# Stepwise mutation of a nanobody against a DUF1488 domain-containing protein

Target, a DUF1488 domain-containing protein from Burkholderiales: MKPAAFYDLSSGTIRFWVLVDEQFVGASVRRESLHYRYSPHNTNDDPLQTFQAHTEELEGIVRRRIASGSREPVMLRDHDLMAG

Starting nanobody, numbered sequentially along the chain: QVQLQESGGGLVQAGGSLRLSCAASGGTSSILTMAWFRQAPGKAREFAAGIVWSNGNTDYEDSVKGRFTISRDNAKNTMYLQMNSLKPEDTAVYYCAASRHYTLSGRLPEELYDYWGKGTQVTVSS

A model of the two together, with the target as the first chain:
Amino acid sequence: MKPAAFYDLSSGTIRFWVLVDEQFVGASVRRESLHYRYSPHNTNDDPLQTFQAHTEELEGIVRRRIASGSREPVMLRDHDLMAG
Amino acid sequence: QVQLQESGGGLVQAGGSLRLSCAASGGTSSILTMAWFRQAPGKAREFAAGIVWSNGNTDYEDSVKGRFTISRDNAKNTMYLQMNSLKPEDTAVYYCAASRHYTLSGRLPEELYDYWGKGTQVTVSS
Repeated sequence: MKPAAFYDLSSGTIRFWVLVDEQFVGASVRRESLHYRYSPHNTNDDPLQTFQAHTEELEGIVRRRIASGSREPVMLRDHDLMAG
Repeated sequence: QVQLQESGGGLVQAGGSLRLSCAASGGTSSILTMAWFRQAPGKAREFAAGIVWSNGNTDYEDSVKGRFTISRDNAKNTMYLQMNSLKPEDTAVYYCAASRHYTLSGRLPEELYDYWGKGTQVTVSS
């Protein structure tokens, strides 16, 4: 069963998991990265709600990072989000 | 250092009610989720109810849903558990727990709770 995504205050990131080749791969994305990519004008956005609204795209980015040789945990960079 | 203090436990007859409180002090701005866990004699500790501190989203273990209500008072940094229609199987030590993490549902895995109270005994007699 896929672990639920959660926000970690200490790192300021959403931690989440993506199914790749029958295994869950751990990943993270910074709340600021989500904010600036998806909700730049919202002064009260909830990072988990933003994450949930864009889960398909974010999981696709993780899959591309794994296919390109990244190791878990896949820490998404701002550049990863810009390429859609 | 975050500190959690439970109160409100005790002995109550089946069908009765209790209200538990958990007061948080210390660096409470880091608390994003609070929850009640319980541990019956000889059993593993289990989640009972959780609440996301910023938005009030709640989740409940199925066995308590409809009978227990978790709530918060952000001004007092205090969480409550109203327990109605108590049954003997609700007998347990109830622990307050707090986390620097949150999910949208209000339920976190037990290992993500950073701070724990010492527990308060609830005993429900037949």

All structures and binding outcomes described here came from computation rather than experiment.

## Step 1. Histidine 101 to alanine

Mutating histidine 101 to alanine, in CDR3, was predicted to make the nanobody bind far better, and the variant became the working design. His101 had packed against target Phe6 and Asp8 and hydrogen-bonded to Asp8. Ala101 kept only the Phe6 contact, and binder Leu32 lost its packing against target Leu9. These losses did not explain the gain, although histidine may have fitted the site poorly despite its hydrogen bond.

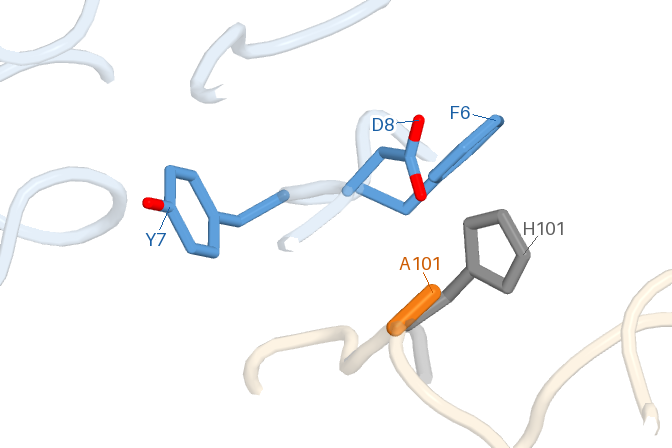
Histidine 101 to alanine, with the old side chain in gray, the new one in orange, and target Phe6, Tyr7 and Asp8 in blue. Only one of the repeated predictions is pictured each time, with dashes for its possible hydrogen bonds; the text goes by what most predictions agree on, which may be fewer bonds.

## Step 2. Tyrosine 102 to phenylalanine

The binder bearing tyrosine 102 to phenylalanine, in CDR3, was modelled to engage the target far less tightly than the working design and was discarded. Tyr102 had formed a backbone hydrogen bond with target strand residue Tyr7, packed against Tyr7, Asp46 and Leu48, and hydrogen-bonded to Asp46. The variant could not be placed reliably on the target. Because phenylalanine lacks only the hydroxyl, the bond to Asp46 was probably important.

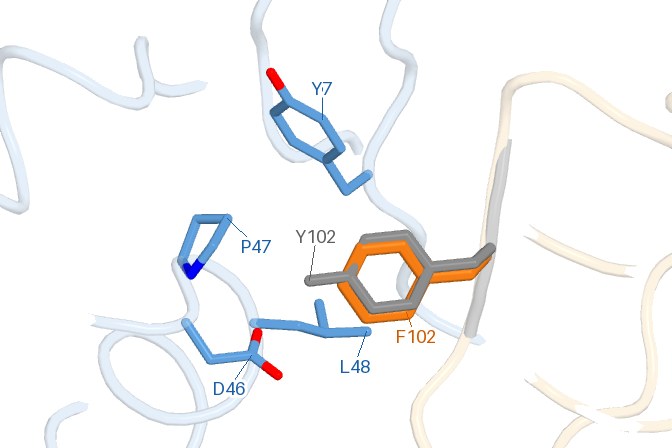
Tyrosine 102 to phenylalanine, beside target Tyr7, Asp46, Pro47 and Leu48.

## Step 3. Tyrosine 102 to leucine

The tyrosine 102 to leucine variant was expected to lose much of its affinity and was not kept. No dependable binding geometry emerged. Leucine is hydrophobic but offers neither a flat ring to lie against target Tyr7 and Leu48 nor a hydroxyl for Asp46, and both omissions may have mattered.

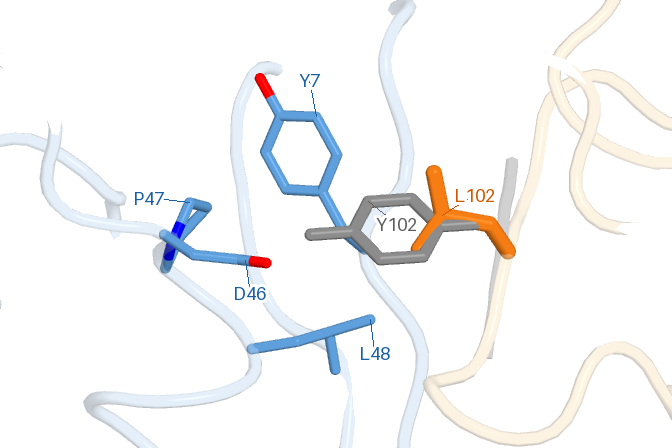
Tyrosine 102 to leucine, with target Tyr7, Asp46, Pro47 and Leu48.

## Step 4. Arginine 100 to threonine

When arginine 100 to threonine, in CDR3, was compared with the working design, the advantage in predicted binding went to the working design, which was retained. Thr100 preserved the backbone hydrogen bond with target Leu9 but traded a hydrogen bond to Ser10 for one to Asp8. Binder Ala101 also gained packing against target Asp8. The short, branched threonine may have been less able to reach the loop at Ser10.

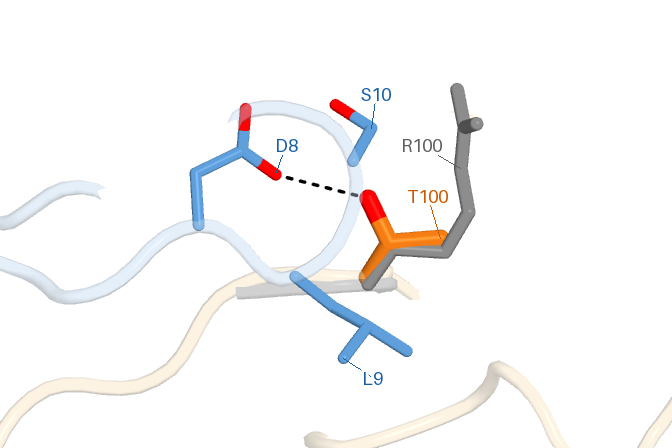
Arginine 100 to threonine, near target Asp8, Leu9 and Ser10.

## Step 5. Tyrosine 102 to histidine

The complex with the tyrosine 102 to histidine variant was computed to be far weaker than that with the working design, so tyrosine stayed. The binder's position on the target was uncertain. Histidine is aromatic and can form hydrogen bonds, but it was probably too short to pack against target Tyr7 and Leu48 while also reaching Asp46.

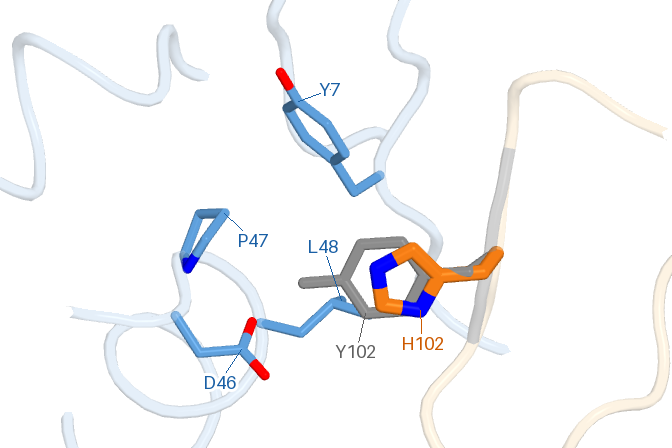
Tyrosine 102 to histidine, alongside target Tyr7, Asp46, Pro47 and Leu48.

## Step 6. Alanine 101 to methionine and leucine 104 to isoleucine

Together, alanine 101 to methionine and leucine 104 to isoleucine, both in CDR3, made predicted binding worse, and neither was adopted. Met101 added packing against target Asp8 to the existing Phe6 contact. Ile104, like leucine, rested against Leu48 and Gln52 of a target helix. A nonpolar side chain beside a carboxylate, or altered branching against the helix, could have been unfavorable, but the two effects were not separated.

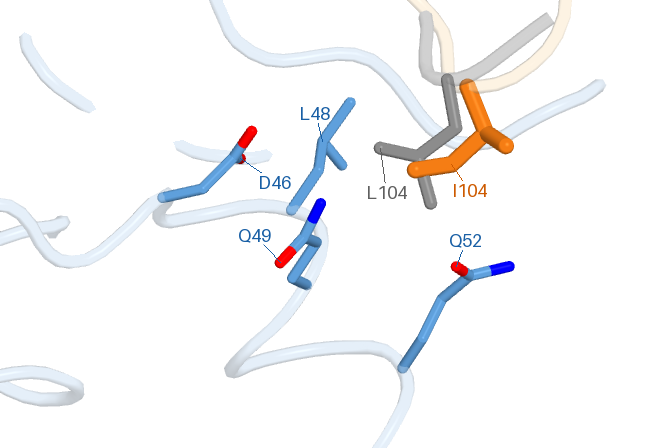
Leucine 104 to isoleucine, with target Asp46, Leu48, Gln49 and Gln52.

## Step 7. Tyrosine 102 to glycine and leucine 108 to tyrosine

The binder carrying tyrosine 102 to glycine and leucine 108 to tyrosine was predicted to hold the target far less tightly than the working design and was set aside. It yielded no trustworthy model of the complex. Glycine removed the side chain that had met target Tyr7, Asp46 and Leu48, whereas Leu108, also in CDR3, had only grazed target Phe6. The earlier single mutations suggested that losing Tyr102 was sufficient, leaving the effect of Tyr108 unknown.

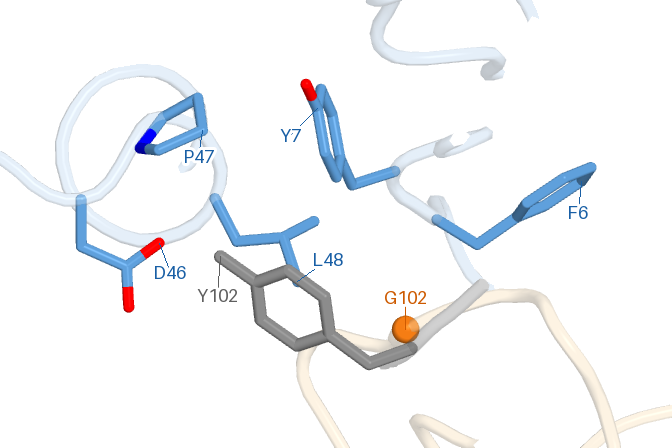
Tyrosine 102 to glycine, with target Phe6, Tyr7, Asp46, Pro47 and Leu48.

## Step 8. Leucine 32 to tryptophan

The leucine 32 to tryptophan variant showed a large loss of predicted affinity and was not carried forward. Leu32, in CDR1, had packed against target Tyr7, the residue also engaged by binder Tyr102. The bulky indole may have crowded this junction, although the bound arrangement was too uncertain to show it.

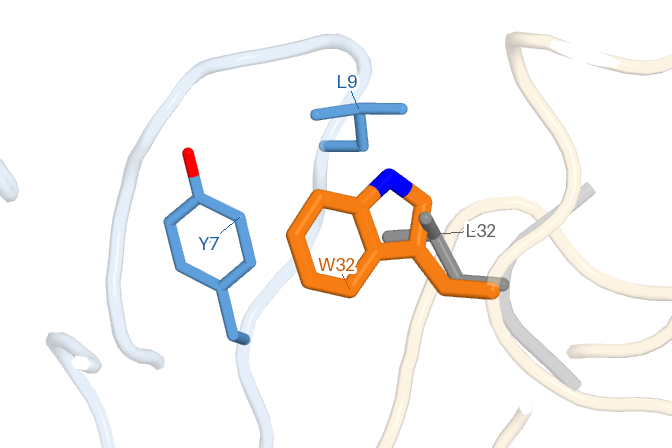
Leucine 32 to tryptophan, beside target Tyr7 and Leu9.

## Step 9. Threonine 33 to alanine and alanine 101 to arginine

With threonine 33 to alanine and alanine 101 to arginine, the advantage in computed binding went to the variant, which became the working design. Position 33, in CDR1, made no consistent target contact before or after. Arg101 kept the packing against target Phe6 and added both packing and a salt bridge with Asp8. Binder Tyr102 stopped packing against target Asp46 but still hydrogen-bonded to it. Charge pairing was a plausible source of the gain, but a contribution from Ala33 could not be excluded.

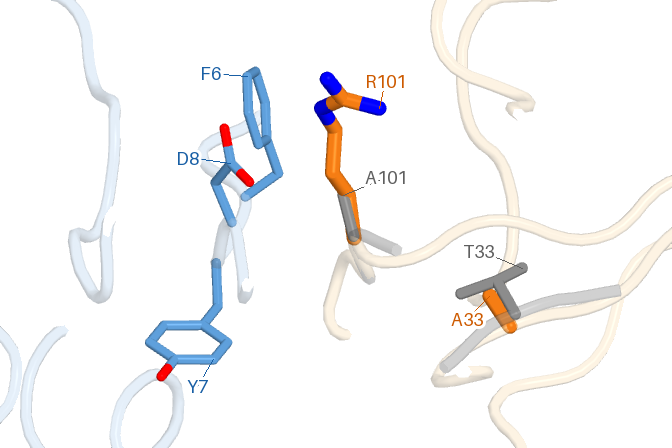
Alanine 101 to arginine and threonine 33 to alanine, with target Phe6, Tyr7 and Asp8.

## Step 10. Arginine 101 to serine

Changing arginine 101 to serine was predicted to make the nanobody bind worse, so arginine was kept. Ser101 still lay against target Phe6, but a hydrogen bond replaced the salt bridge and packing at Asp8. Since both designs contained Ala33, this comparison isolated a preference for arginine over serine, probably reflecting its charge and reach.

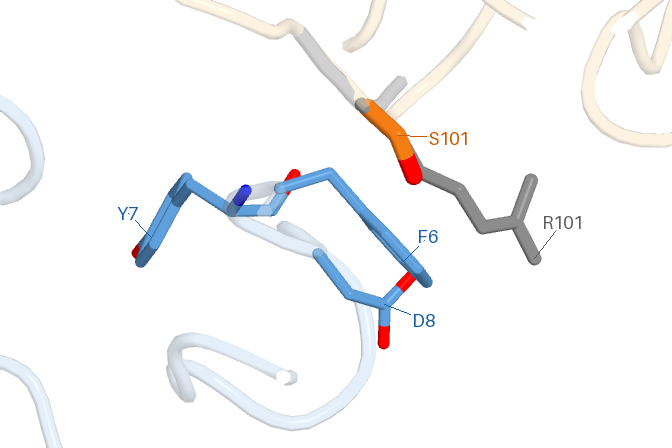
Arginine 101 to serine, near target Phe6, Tyr7 and Asp8.

## Step 11. Arginine 100 to lysine

The binder bearing arginine 100 to lysine was modelled to engage the target about as tightly as the working design, which remained unchanged. Lys100 reproduced both the backbone hydrogen bond with target Leu9 and the hydrogen bond to Ser10. Unlike threonine, another long, flexible, basic residue appeared able to stand in for arginine.

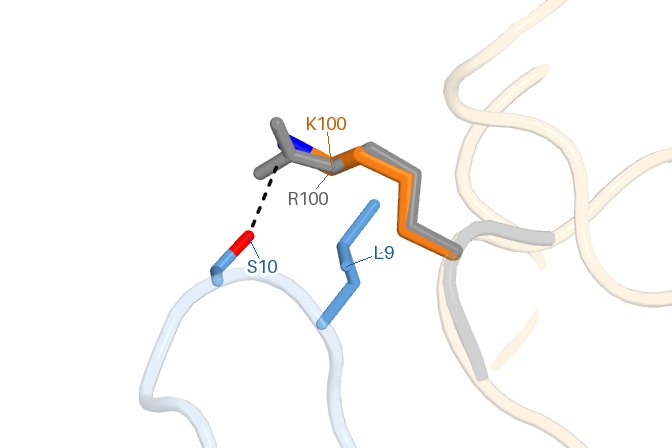
Arginine 100 to lysine, beside target Leu9 and Ser10.

## Step 12. Arginine 101 to glutamine and threonine 103 to glycine

The variant combining arginine 101 to glutamine and threonine 103 to glycine was expected to lose a great deal of affinity and was dropped. Gln101 packed against target Phe6, Tyr7 and Asp8, with a hydrogen bond to Asp8 in place of the salt bridge. Thr103, in CDR3, had packed against target Phe6, whereas Gly103 only brushed Ala5, Phe6 and Leu48. Renewed packing of binder Leu32 on target Leu9, and of binder Tyr102 on target Asp46, did not compensate. Lost charge, poorer coverage of Phe6 and a more flexible loop could each have contributed.

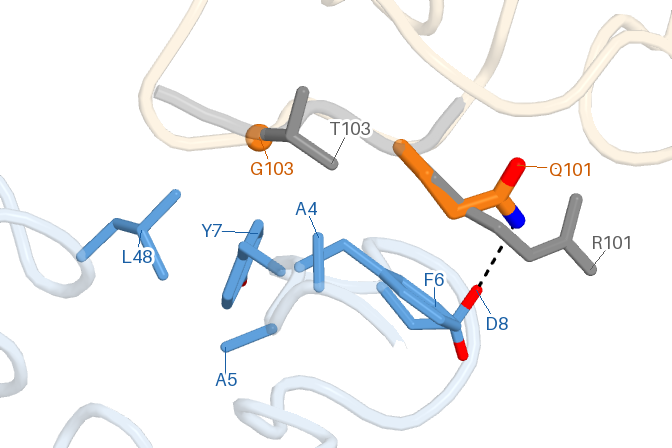
Arginine 101 to glutamine and threonine 103 to glycine, with target Ala4 through Asp8 and Leu48.

## Step 13. Glutamate 110 to isoleucine

Glutamate 110 to isoleucine roughly tied with the working design in predicted binding and was not adopted. Neither residue at this CDR3 position made lasting contact with the target, which probably explained why so different a side chain was tolerated. Binder Leu32 gained packing against target Leu9 without evident benefit.

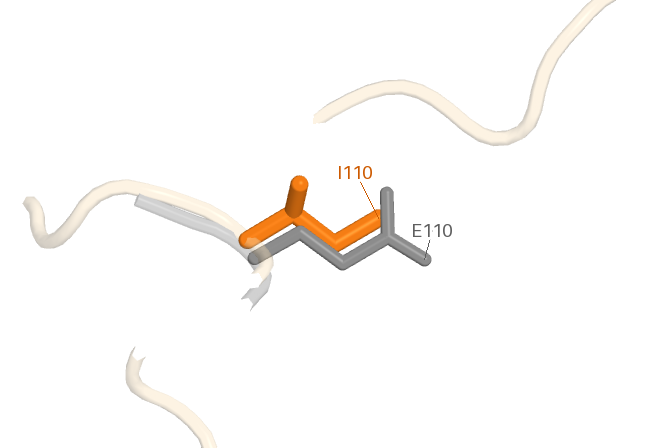
Glutamate 110 to isoleucine, with no target residue near enough to be drawn.

## Step 14. Arginine 100 to tyrosine and arginine 101 to leucine

With arginine 100 to tyrosine and arginine 101 to leucine, the complex was computed to be far weaker than with the working design, and both arginines stayed. Tyr100 kept the backbone bond with target Leu9 and packed along Asp8, Leu9 and Ser10, but lost the hydrogen bond to Ser10. Leu101 packed against target Phe6 and Asp8 without a salt bridge. Packing apparently could not replace polar interactions around an acidic residue, although each mutation's share was unresolved.

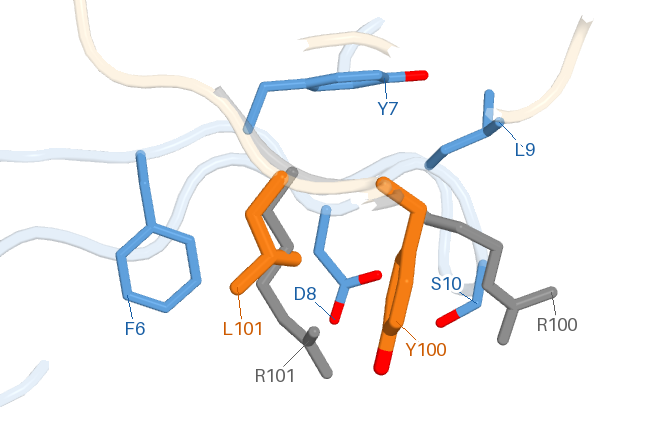
Arginine 100 to tyrosine and arginine 101 to leucine, along target Phe6 through Ser10.

## Step 15. Leucine 32 to tryptophan and tyrosine 102 to lysine

Pairing leucine 32 to tryptophan with tyrosine 102 to lysine made predicted binding far worse, and the pair was discarded. Both original residues had packed against target Tyr7, and the variant had no well-defined placement. Trp32 had already been unfavorable alone, as had other replacements of Tyr102, so either mutation might have sufficed.

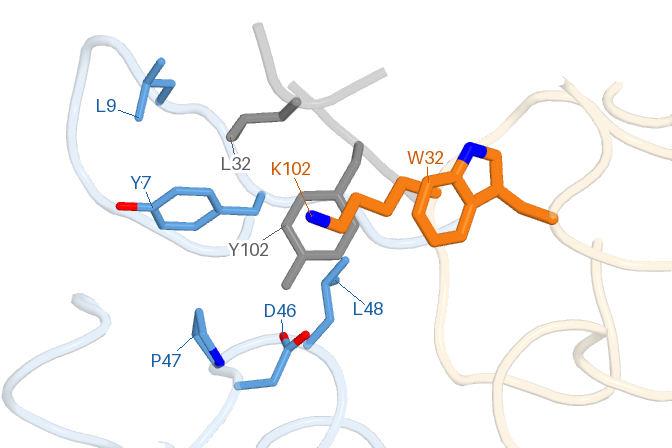
Tyrosine 102 to lysine and leucine 32 to tryptophan, with target Tyr7, Leu9, Asp46, Pro47 and Leu48.

## Step 16. Tyrosine 102 to serine and leucine 108 to isoleucine

The binder bearing tyrosine 102 to serine and leucine 108 to isoleucine was predicted to engage the target far less tightly than the working design and was not retained. Ser102 kept the backbone bond with target Tyr7 but lost the packing against Tyr7 and Leu48 and the hydrogen bond to Asp46. Ile108 gave up a marginal contact with target Phe6, while binder Leu32 gained packing against target Leu9. Although the mutations were not separated, the result suggested that backbone pairing at position 102 was not enough.

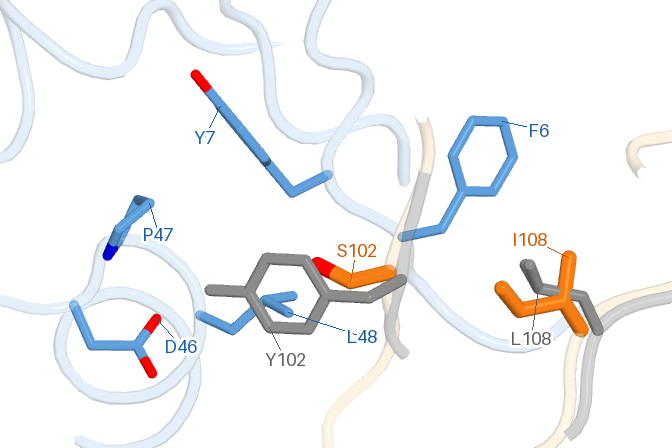
Tyrosine 102 to serine and leucine 108 to isoleucine, with target Phe6, Tyr7, Asp46, Pro47 and Leu48.

## The resulting design and the target's preferences

The best design was that of step 9, which differed from the start by threonine 33 to alanine and histidine 101 to arginine. It was predicted to bind far better than the starting nanobody, and its interface was modelled with confidence.

Final sequence: QVQLQESGGGLVQAGGSLRLSCAASGGTSSILAMAWFRQAPGKAREFAAGIVWSNGNTDYEDSVKGRFTISRDNAKNTMYLQMNSLKPEDTAVYYCAASRRYTLSGRLPEELYDYWGKGTQVTVSS

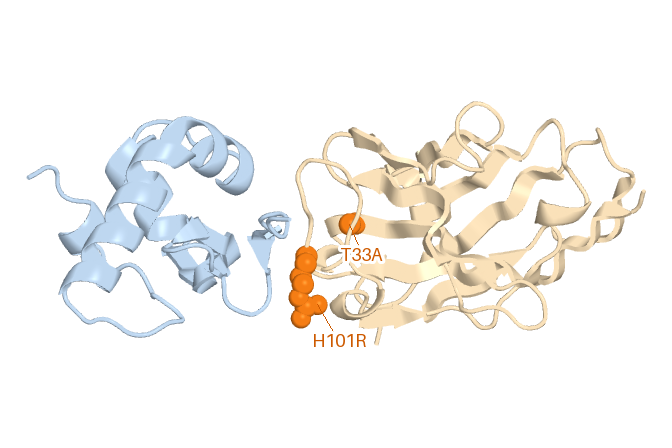
The whole final complex, with the target in pale blue, the binder in pale orange and the side chains that differ from the start as orange spheres.

The predictions favored a CDR3 that paired its backbone with target Tyr7 and Leu9, through binder positions 102 and 100. Position 102 called for tyrosine, with its ring against target Tyr7 and Leu48 and a hydrogen bond to Asp46. At position 101, the best design carried arginine, which covered target Phe6 and formed a salt bridge with Asp8, although even alanine far outperformed histidine. Position 100 accepted arginine or lysine, both of which reached target Ser10.

Around this core, binder Leu32 packed against target Tyr7, binder Thr103 and Leu112 against target Phe6, and binder Leu104 against target Leu48 and Gln52. Preferences at positions 103 and 104 were examined only in double mutations, and position 112 was never varied.

The predictions argued against replacing Tyr102, even with phenylalanine, enlarging Leu32 to tryptophan, or shortening Arg100 to threonine or Arg101 to serine. With less certainty about individual positions, they also disfavored glycine at 103 and exchanging the two arginines for uncharged packing residues.